# Design review: a nanobody against an anti-sigma factor antagonist

The target was an anti-sigma factor antagonist from Eubacteriales, possibly a single domain of it.

Target sequence: MECEYQIKGTTLRIFLPQELDHHVSARLREEADLMVETHFIRTIIFDFSGTDWMDSSGIGVILGRYKNMKLSGGHVYAVHLNERMKKIFAMSGMEHLMEEE

Starting nanobody (numbered sequentially along the chain): EVQLLESGGGLVQPGGSLRLSCAASGRTDDTLFMGWFRQAPGKGREFVATINVWLDVPYYGDSVKGRFTISRDNSKNTAYLQMNSLRAEDTAVYYCAAQTLSNIGPYIEEKYAYWGQGTQVTVSS

Predicted starting complex, target first:
Amino acid sequence: MECEYQIKGTTLRIFLPQELDHHVSARLREEADLMVETHFIRTIIFDFSGTDWMDSSGIGVILGRYKNMKLSGGHVYAVHLNERMKKIFAMSGMEHLMEEE
Amino acid sequence: EVQLLESGGGLVQPGGSLRLSCAASGRTDDTLFMGWFRQAPGKGREFVATINVWLDVPYYGDSVKGRFTISRDNSKNTAYLQMNSLRAEDTAVYYCAAQTLSNIGPYIEEKYAYWGQGTQVTVSS
Repeated sequence: MECEYQIKGTTLRIFLPQELDHHVSARLREEADLMVETHFIRTIIFDFSGTDWMDSSGIGVILGRYKNMKLSGGHVYAVHLNERMKKIFAMSGMEHLMEEE
Repeated sequence: EVQLLESGGGLVQPGGSLRLSCAASGRTDDTLFMGWFRQAPGKGREFVATINVWLDVPYYGDSVKGRFTISRDNSKNTAYLQMNSLRAEDTAVYYCAAQTLSNIGPYIEEKYAYWGQGTQVTVSS
């Protein structure tokens, strides 16, 4: 299971796989950082429409991308979360990153 | 390992204010929450407040909501608890605590892996 990426203008949308585990999180970190370094990205959108599970590695990669984008005046959002993912976001303090589309 | 250095306790009259500080050092890169619990004589520890150190999102216990404010200084890895409108029932030892990404539960004492030595806060007229 791999992430899919879409760049439109200054927005990087990341379609997360069914499970956001240690392996996916490590690859996501590398690939997303490369795209931000090589494109003018002001917004990252994490799309959870296909995601049913996430561990602490997934939380860490989202928080890390948020920190990096905030330093450059950019934004990070999460969209299409199911109820399980919303609970994880609330328990992690990430609830305000959630947006509706 | 994370080390937590606490300061700011003391004696204050009812209605007064105190500010507690908690400075984190060591391996802090996976810390998610920093906050306070308190323990009054003869009671168990009670959740007071905590803050997500990545997003600056605060959480408060019902008994302190509206009177206490938790904040932090990113440059110093330091959390602050501003305690206003203090009451006699706020008298307790206040313990700074830190929770890592590996064990998430902002309100849950058992999820906090690192603890300070405690700071006495006494509210008395």

All structures and binding effects described here were inferred by computation, and none was observed experimentally.

## 1. F33H and N52Q

In silico, affinity improved over the starting design with F33H in CDR1 and N52Q in CDR2. The start could not be placed reliably on the target. Now H33 grazed target M91, while Q52 lay against target G93 and hydrogen-bonded to the backbone of S92 and G93. Glutamine's extra methylene may have brought its amide within reach, although neither substitution was tested alone. This candidate became the incumbent.

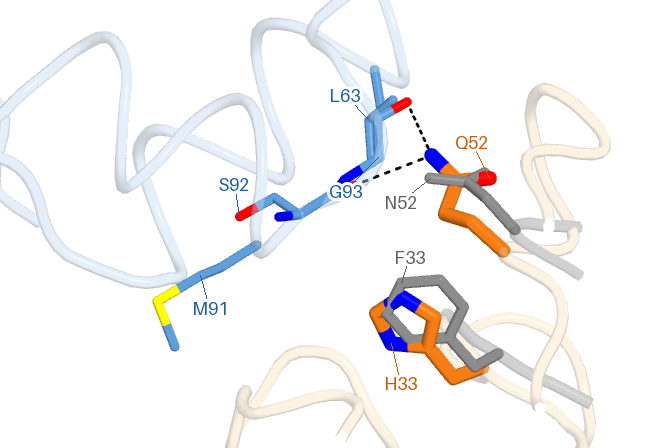
N52Q and F33H near target L63, M91, S92 and G93, with old side chains in gray, new ones in orange and target residues in blue. These views use one predicted model apiece and draw its polar contacts as dashes; the text counts only contacts that most of the models share.

## 2. H33F and S102D

Introduced into the incumbent, H33F in CDR1 and S102D in CDR3 produced a large predicted gain in binding. The restored phenylalanine rested on target S92, where histidine had only brushed M91, and binder I104 also settled against S92. D102, like the serine before it, made only slight contact with target S56. Better nonpolar cover around S92 was a plausible cause, but the credit could not be divided. Both substitutions were kept.

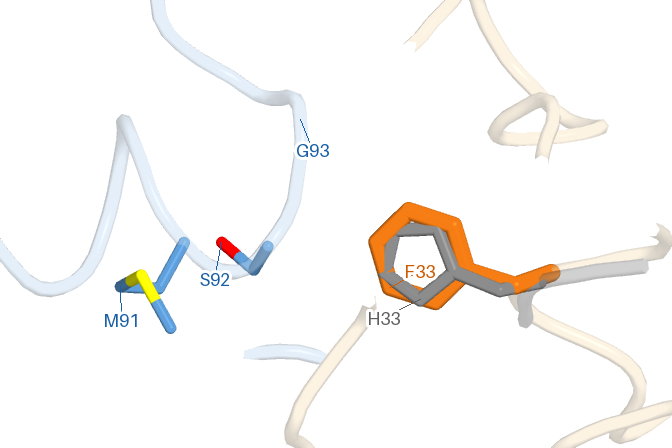
H33F beside target M91, S92 and G93.

## 3. V57W

With V57W in CDR2, the binder was predicted to underperform the incumbent by a wide margin. Valine had skimmed target G93, whereas tryptophan lay against target H96 and hydrogen-bonded to it. Binder Y59 gained a bond to target E95 but lost one to the A90 backbone, and binder L55 and L101 came away from target M94 and G60, respectively. In this setting, fitting the indole seemed to cost more than it returned, and valine stayed.

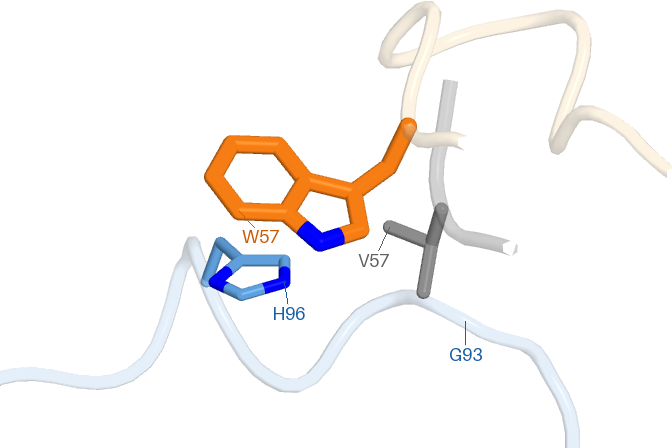
V57W with target G93 and H96.

## 4. Y59L

The computed affinity of the CDR2 variant Y59L fell far below the incumbent's. Tyrosine had leaned on target G93 and hydrogen-bonded to the backbone of A90 and G93. Leucine, shorter and without a polar group, held no lasting contact, and binder Y107 also left target M91. The position probably needed both tyrosine's reach and its hydroxyl, so Y59 was retained.

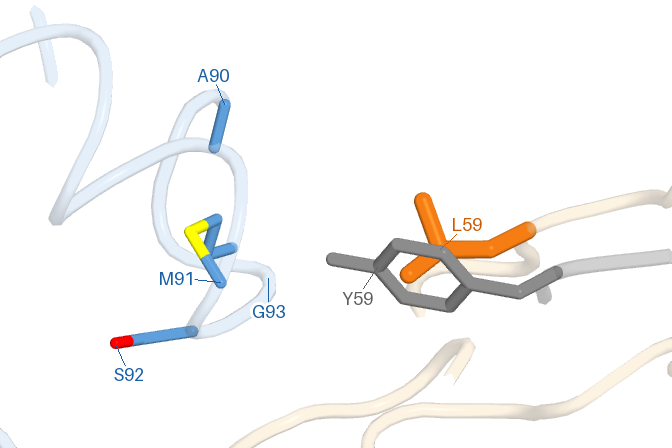
Y59L next to target A90, M91, S92 and G93.

## 5. W54F

Introducing W54F into CDR2 produced a predicted gain in binding. Tryptophan had spanned target L63 and K67, while phenylalanine kept only L63, and binder Y107 lost its contact with target M91. These losses did not explain the improvement. Possibly a phenyl ring covered the helical L63 surface adequately and was easier to accommodate than an indole. The candidate became the incumbent.

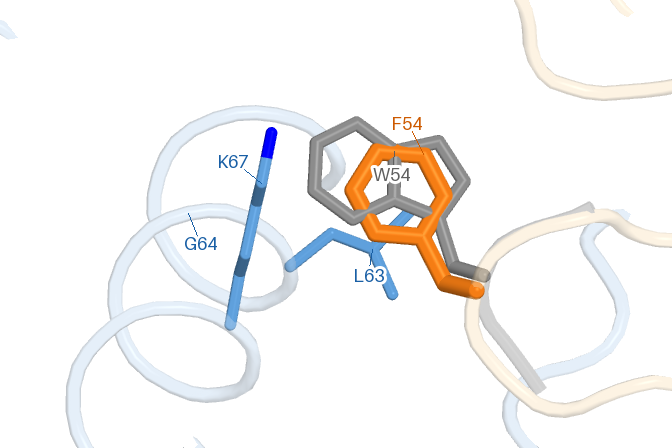
W54F alongside target L63, G64 and K67.

## 6. L32D

With L32D in CDR1, the modelled binder fell well short of the incumbent. Leucine had sat against target S92, and the aspartate variant had no dependable binding pose. Burying a carboxylate is costly without a compensating partner, which may have been the difficulty here. L32 stayed.

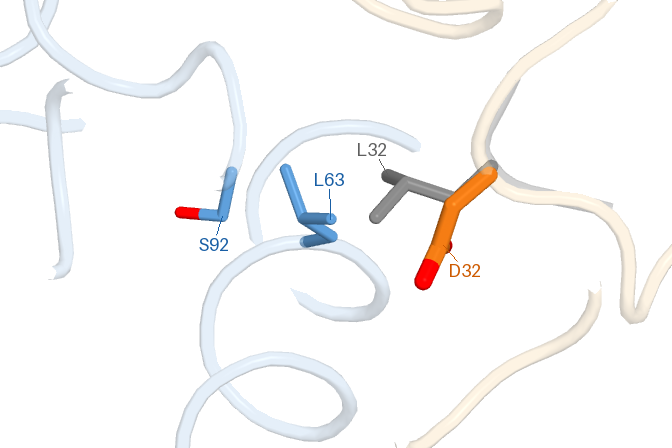
L32D laid onto the earlier design's pose, near target L63 and S92.

## 7. F33H and V57I

In silico, combining F33H in CDR1 with V57I in CDR2 sharply reduced affinity. In the incumbent, F33 contacted target S92 and V57 now rested on target H96; the variant's placement was uncertain. Candidate 2 hinted that the more polar histidine was the liability, but isoleucine's added bulk could also have contributed. Neither substitution was kept.

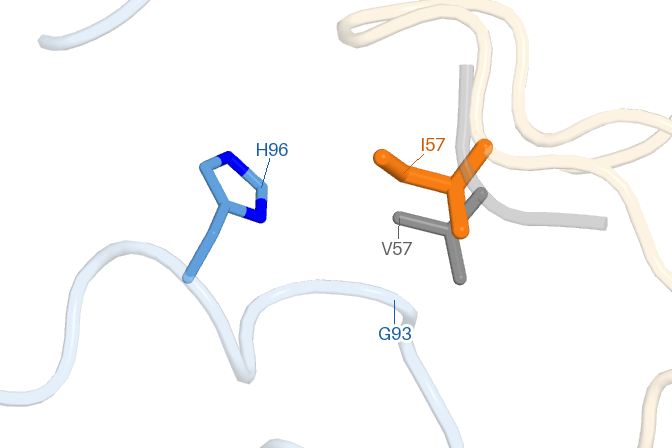
V57I near target G93 and H96.

## 8. V57W

Introduced into the current incumbent, V57W produced a gain in predicted binding. Tryptophan preserved valine's contact with target H96 and added a hydrogen bond to it. Binder D56 formed a salt bridge with target K70, and binder D102 hydrogen-bonded to target S56. Binder Y59 traded its backbone bonds at target A90 and G93 for a bond to E95.

This candidate differed from candidate 3 only by W54F, so the value of W57 depended on its neighbor. Two tryptophans in one short loop may have prevented it from seating well. V57W was carried forward.

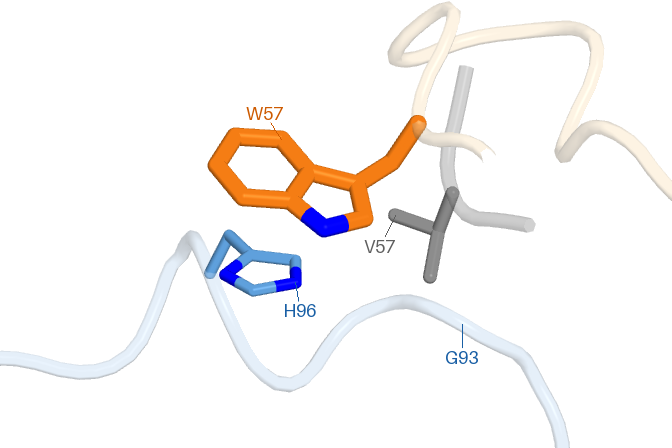
V57W beside target G93 and H96.

## 9. L55F

With L55F in CDR2, the binder was expected to bind far more weakly than the incumbent. Leucine had nestled against target Y66 and L97, and phenylalanine extended this to L63, G93, M94 and H96. However, the binder's D56 salt bridge to K70, W57 bond to H96 and Y59 bond to E95 all disappeared, and Y59 returned to the target's A90 and G93 backbone. The larger ring apparently displaced its polar neighbors. L55 was retained.

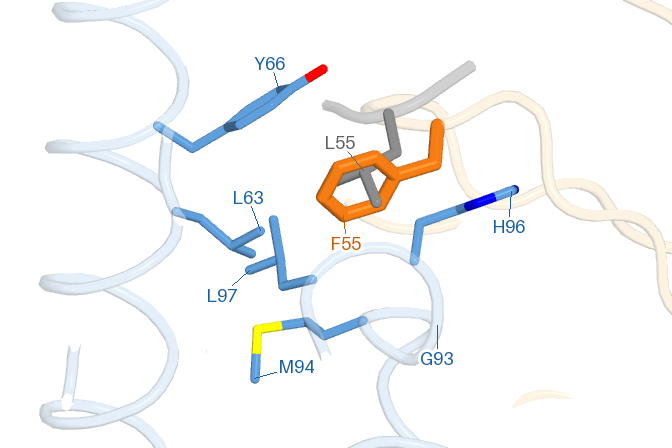
L55F among target L63, Y66, G93, M94, H96 and L97.

## 10. L101P

Computed affinity declined steeply for the CDR3 variant L101P. Leucine had lightly touched target S56, I59, G60 and L63, whereas proline reached only S56 and I59. The salt bridge from binder D56 to target K70 was lost too. Proline's shorter reach and constrained backbone may have shifted how the binder sat on this helix, and the substitution was dropped.

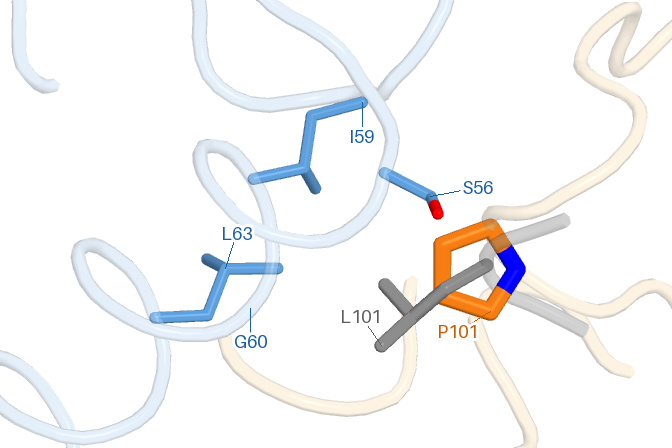
L101P facing target S56, I59, G60 and L63.

## 11. F54R and L101F

Together, F54R in CDR2 and L101F in CDR3 produced a large loss in predicted binding. Both original residues had contacted target L63, and the variant gave no trustworthy pose. Arginine would bring charge to a nonpolar patch, while phenylalanine at 101 might crowd the helix around target G60. Either could have been responsible, and the incumbent stood.

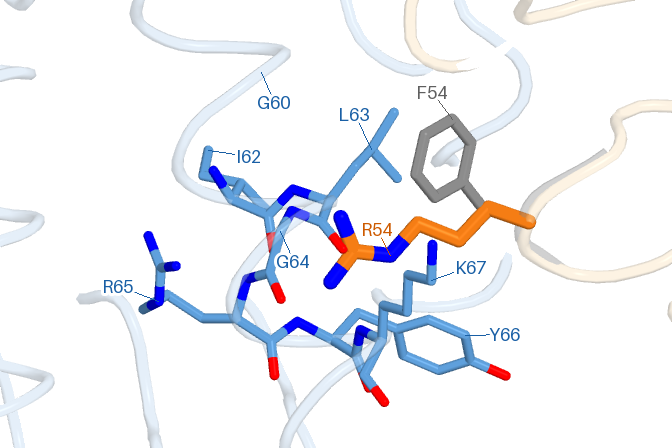
F54R laid onto the earlier design's pose, along the target stretch from G60 to K67 that includes L63 and Y66.

## 12. Q52G

With Q52G in CDR2, the binder appeared in the model to trail the incumbent badly. Glutamine had lain against target G93 and hydrogen-bonded to the S92 and G93 backbone. Glycine offered no side chain for either role and may also have loosened the loop. No reliable pose emerged, supporting the idea that Q52 anchored the binder, and it was kept.

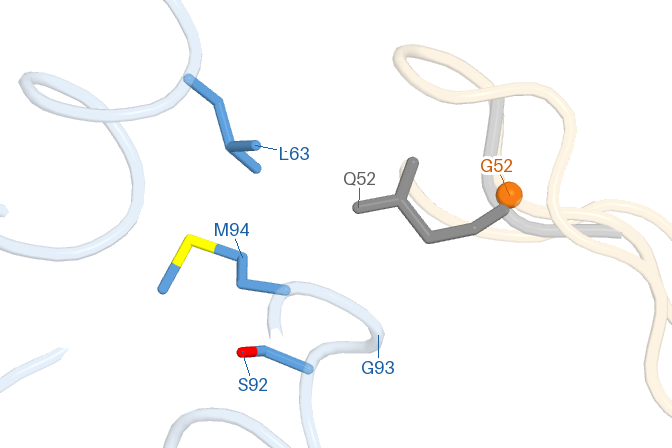
Q52G laid onto the earlier design's pose, near target L63, S92, G93 and M94.

## 13. I104L and I108T

In silico, the CDR3 pair I104L and I108T improved affinity over the incumbent. L104 occupied the same patch as isoleucine had, on target I59, M91 and S92, while T108 gave up a marginal contact with M91. Binder Y59 gained a hydrogen bond to target H96, and binder Q52 lost its bond to the G93 backbone. Leucine may have fitted better, or threonine may have suited an exposed position, but the contacts did not settle this. Both were carried forward.

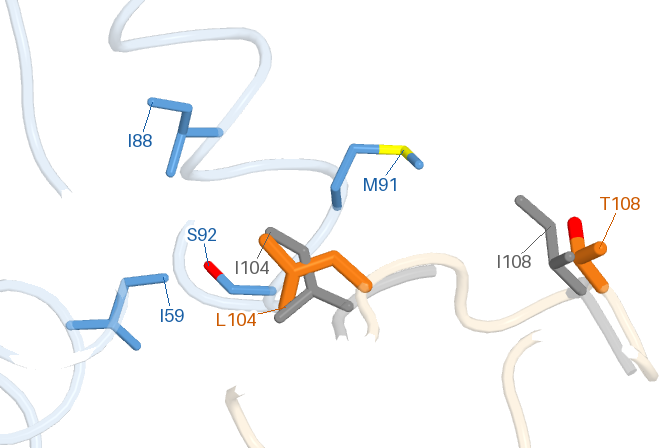
I104L and I108T with target I59, I88, M91 and S92.

## 14. Y59N

Placing Y59N in the incumbent's CDR2 produced a severe predicted loss in binding. Tyrosine had been hydrogen-bonding to target E95 and H96, and with asparagine the binder could not be positioned with confidence. Asparagine can form hydrogen bonds but was probably too short to make these. Y59 remained.

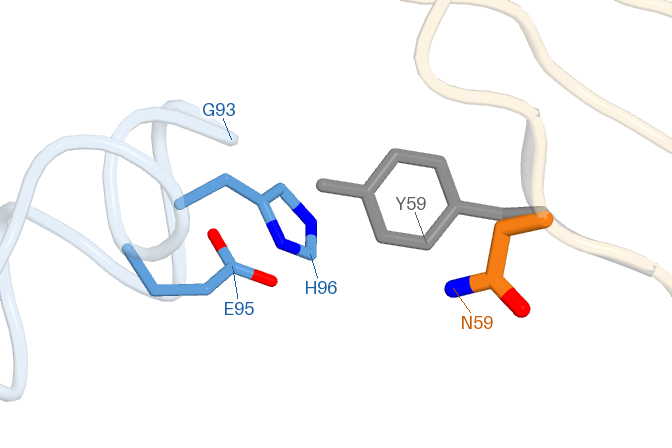
Y59N laid onto the earlier design's pose, near target G93, E95 and H96.

## 15. F54S

With F54S in CDR2, the binder was predicted to underperform the incumbent greatly. Serine still contacted target L63, so the identity of the partner did not explain the drop. A small polar side chain presumably buried much less of that leucine than a phenyl ring did. F54 stayed.

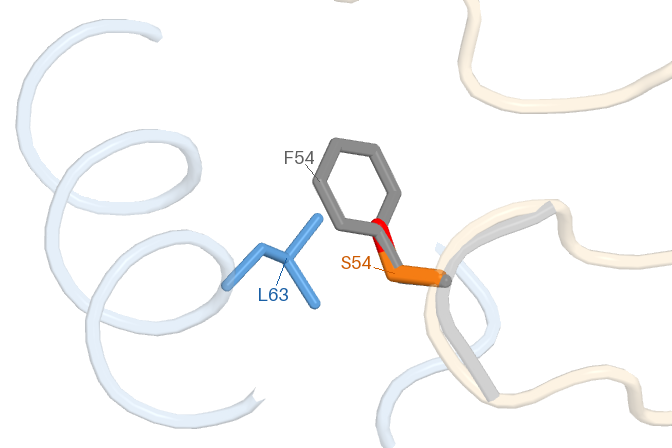
F54S against target L63.

## 16. F33L

The modelled affinity of the CDR1 variant F33L declined heavily. Phenylalanine had covered target S92 and G93, and leucine left the binding arrangement unresolved. Hydrophobicity alone was apparently insufficient, perhaps because a broad, flat ring suited the backbone exposed by these small residues. The incumbent was unchanged.

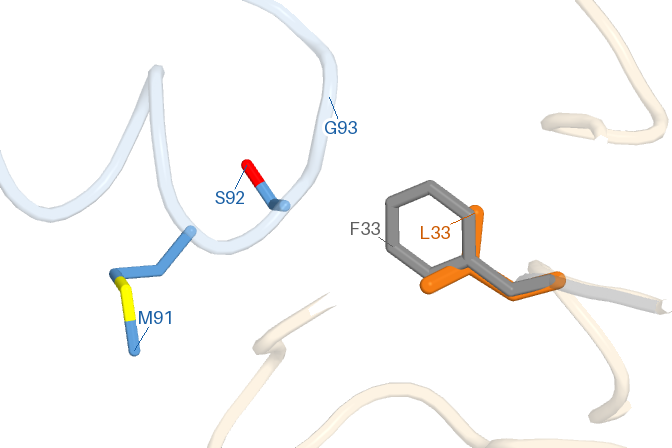
F33L laid onto the earlier design's pose, beside target M91, S92 and G93.

## 17. L32T and F33S

Introduced together into CDR1, L32T and F33S produced a large computed loss in binding. L32 and F33 had jointly covered target S92, with F33 extending to G93, and the variant had no credible pose. Both replacements were smaller and more polar, which likely stripped away that cover, although their separate effects were unknown. Neither was kept.

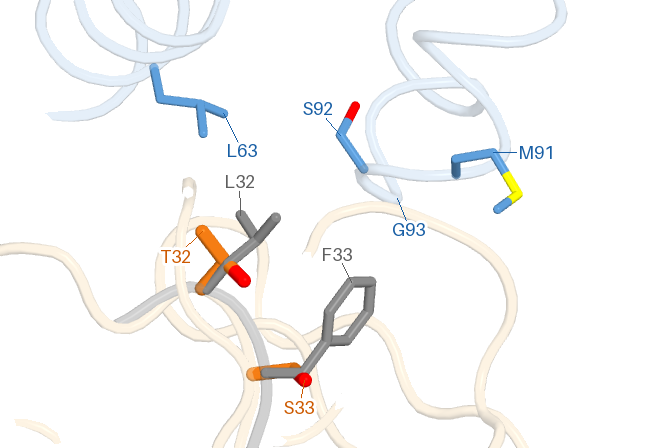
F33S and L32T laid onto the earlier design's pose, near target L63, M91, S92 and G93.

## 18. F54L and Y59H

With F54L and Y59H in CDR2, predicted binding lagged far behind the incumbent's. The variant could not be docked convincingly. Leucine may have covered target L63 less well than phenylalanine, and histidine may have fallen short of target E95 and H96, which tyrosine had bonded. The pairing prevented assigning the loss, and both were dropped.

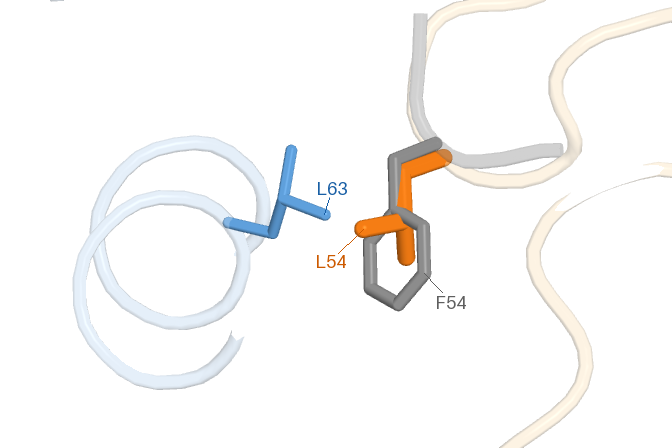
F54L laid onto the earlier design's pose, next to target L63.

## 19. F54N

In silico, F54N in CDR2 lowered affinity drastically. A polar amide replaced the ring that had rested on target L63, and the pose became uncertain. As with serine, the likely cause was poor nonpolar cover of that leucine. F54 was retained.

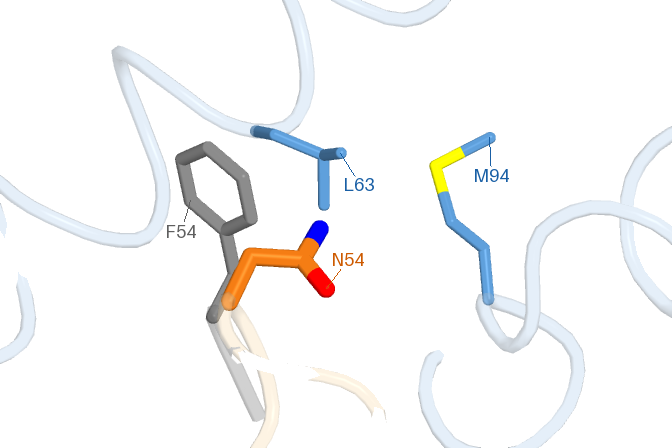
F54N laid onto the earlier design's pose, near target L63 and M94.

## The best design

Candidate 13 was the best overall, carrying N52Q, W54F, V57W, S102D, I104L and I108T relative to the start. It was predicted to bind far better than the starting design, and its interface was modelled with confidence.

Final sequence: EVQLLESGGGLVQPGGSLRLSCAASGRTDDTLFMGWFRQAPGKGREFVATIQVFLDWPYYGDSVKGRFTISRDNSKNTAYLQMNSLRAEDTAVYYCAAQTLDNLGPYTEEKYAYWGQGTQVTVSS

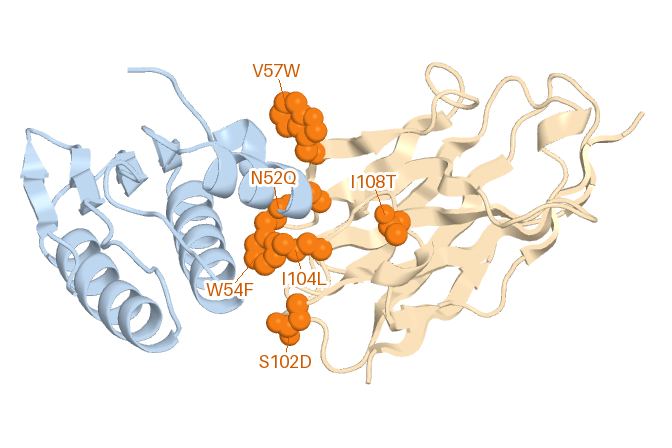
The whole final complex, with the target in pale blue, the binder in pale orange and side chains that differ from the start as orange spheres.

## What the predictions favored on this target

The predictions favored nonpolar cover around target M91, S92 and loop residue G93. Binder L32, F33, L104 and P106 supplied it, with the glutamine at 52 bonding to the S92 backbone. On the helical surface spanning target I59 to Y66, they favored leucine at binder 101 against I59, phenylalanine at 54 against L63, and leucine at 55 against Y66 and nearby L97. Size mattered in both directions at 54, where tryptophan did worse than phenylalanine and small polar residues did far worse.

The preferred polar contacts came from binder D56 to target K70, D102 to S56, W57 to H96, and Y59 to E95 and H96. Every replacement tried for that tyrosine fared badly, while tryptophan at 57 helped only once position 54 held phenylalanine. The two aspartates were never varied alone, so their individual worth remained uncertain.

The predictions argued against charge at binder 32, leucine at 33, glycine at 52, proline at 101, and extra bulk at 55, where added contacts came at the expense of the neighboring salt bridge and hydrogen bonds.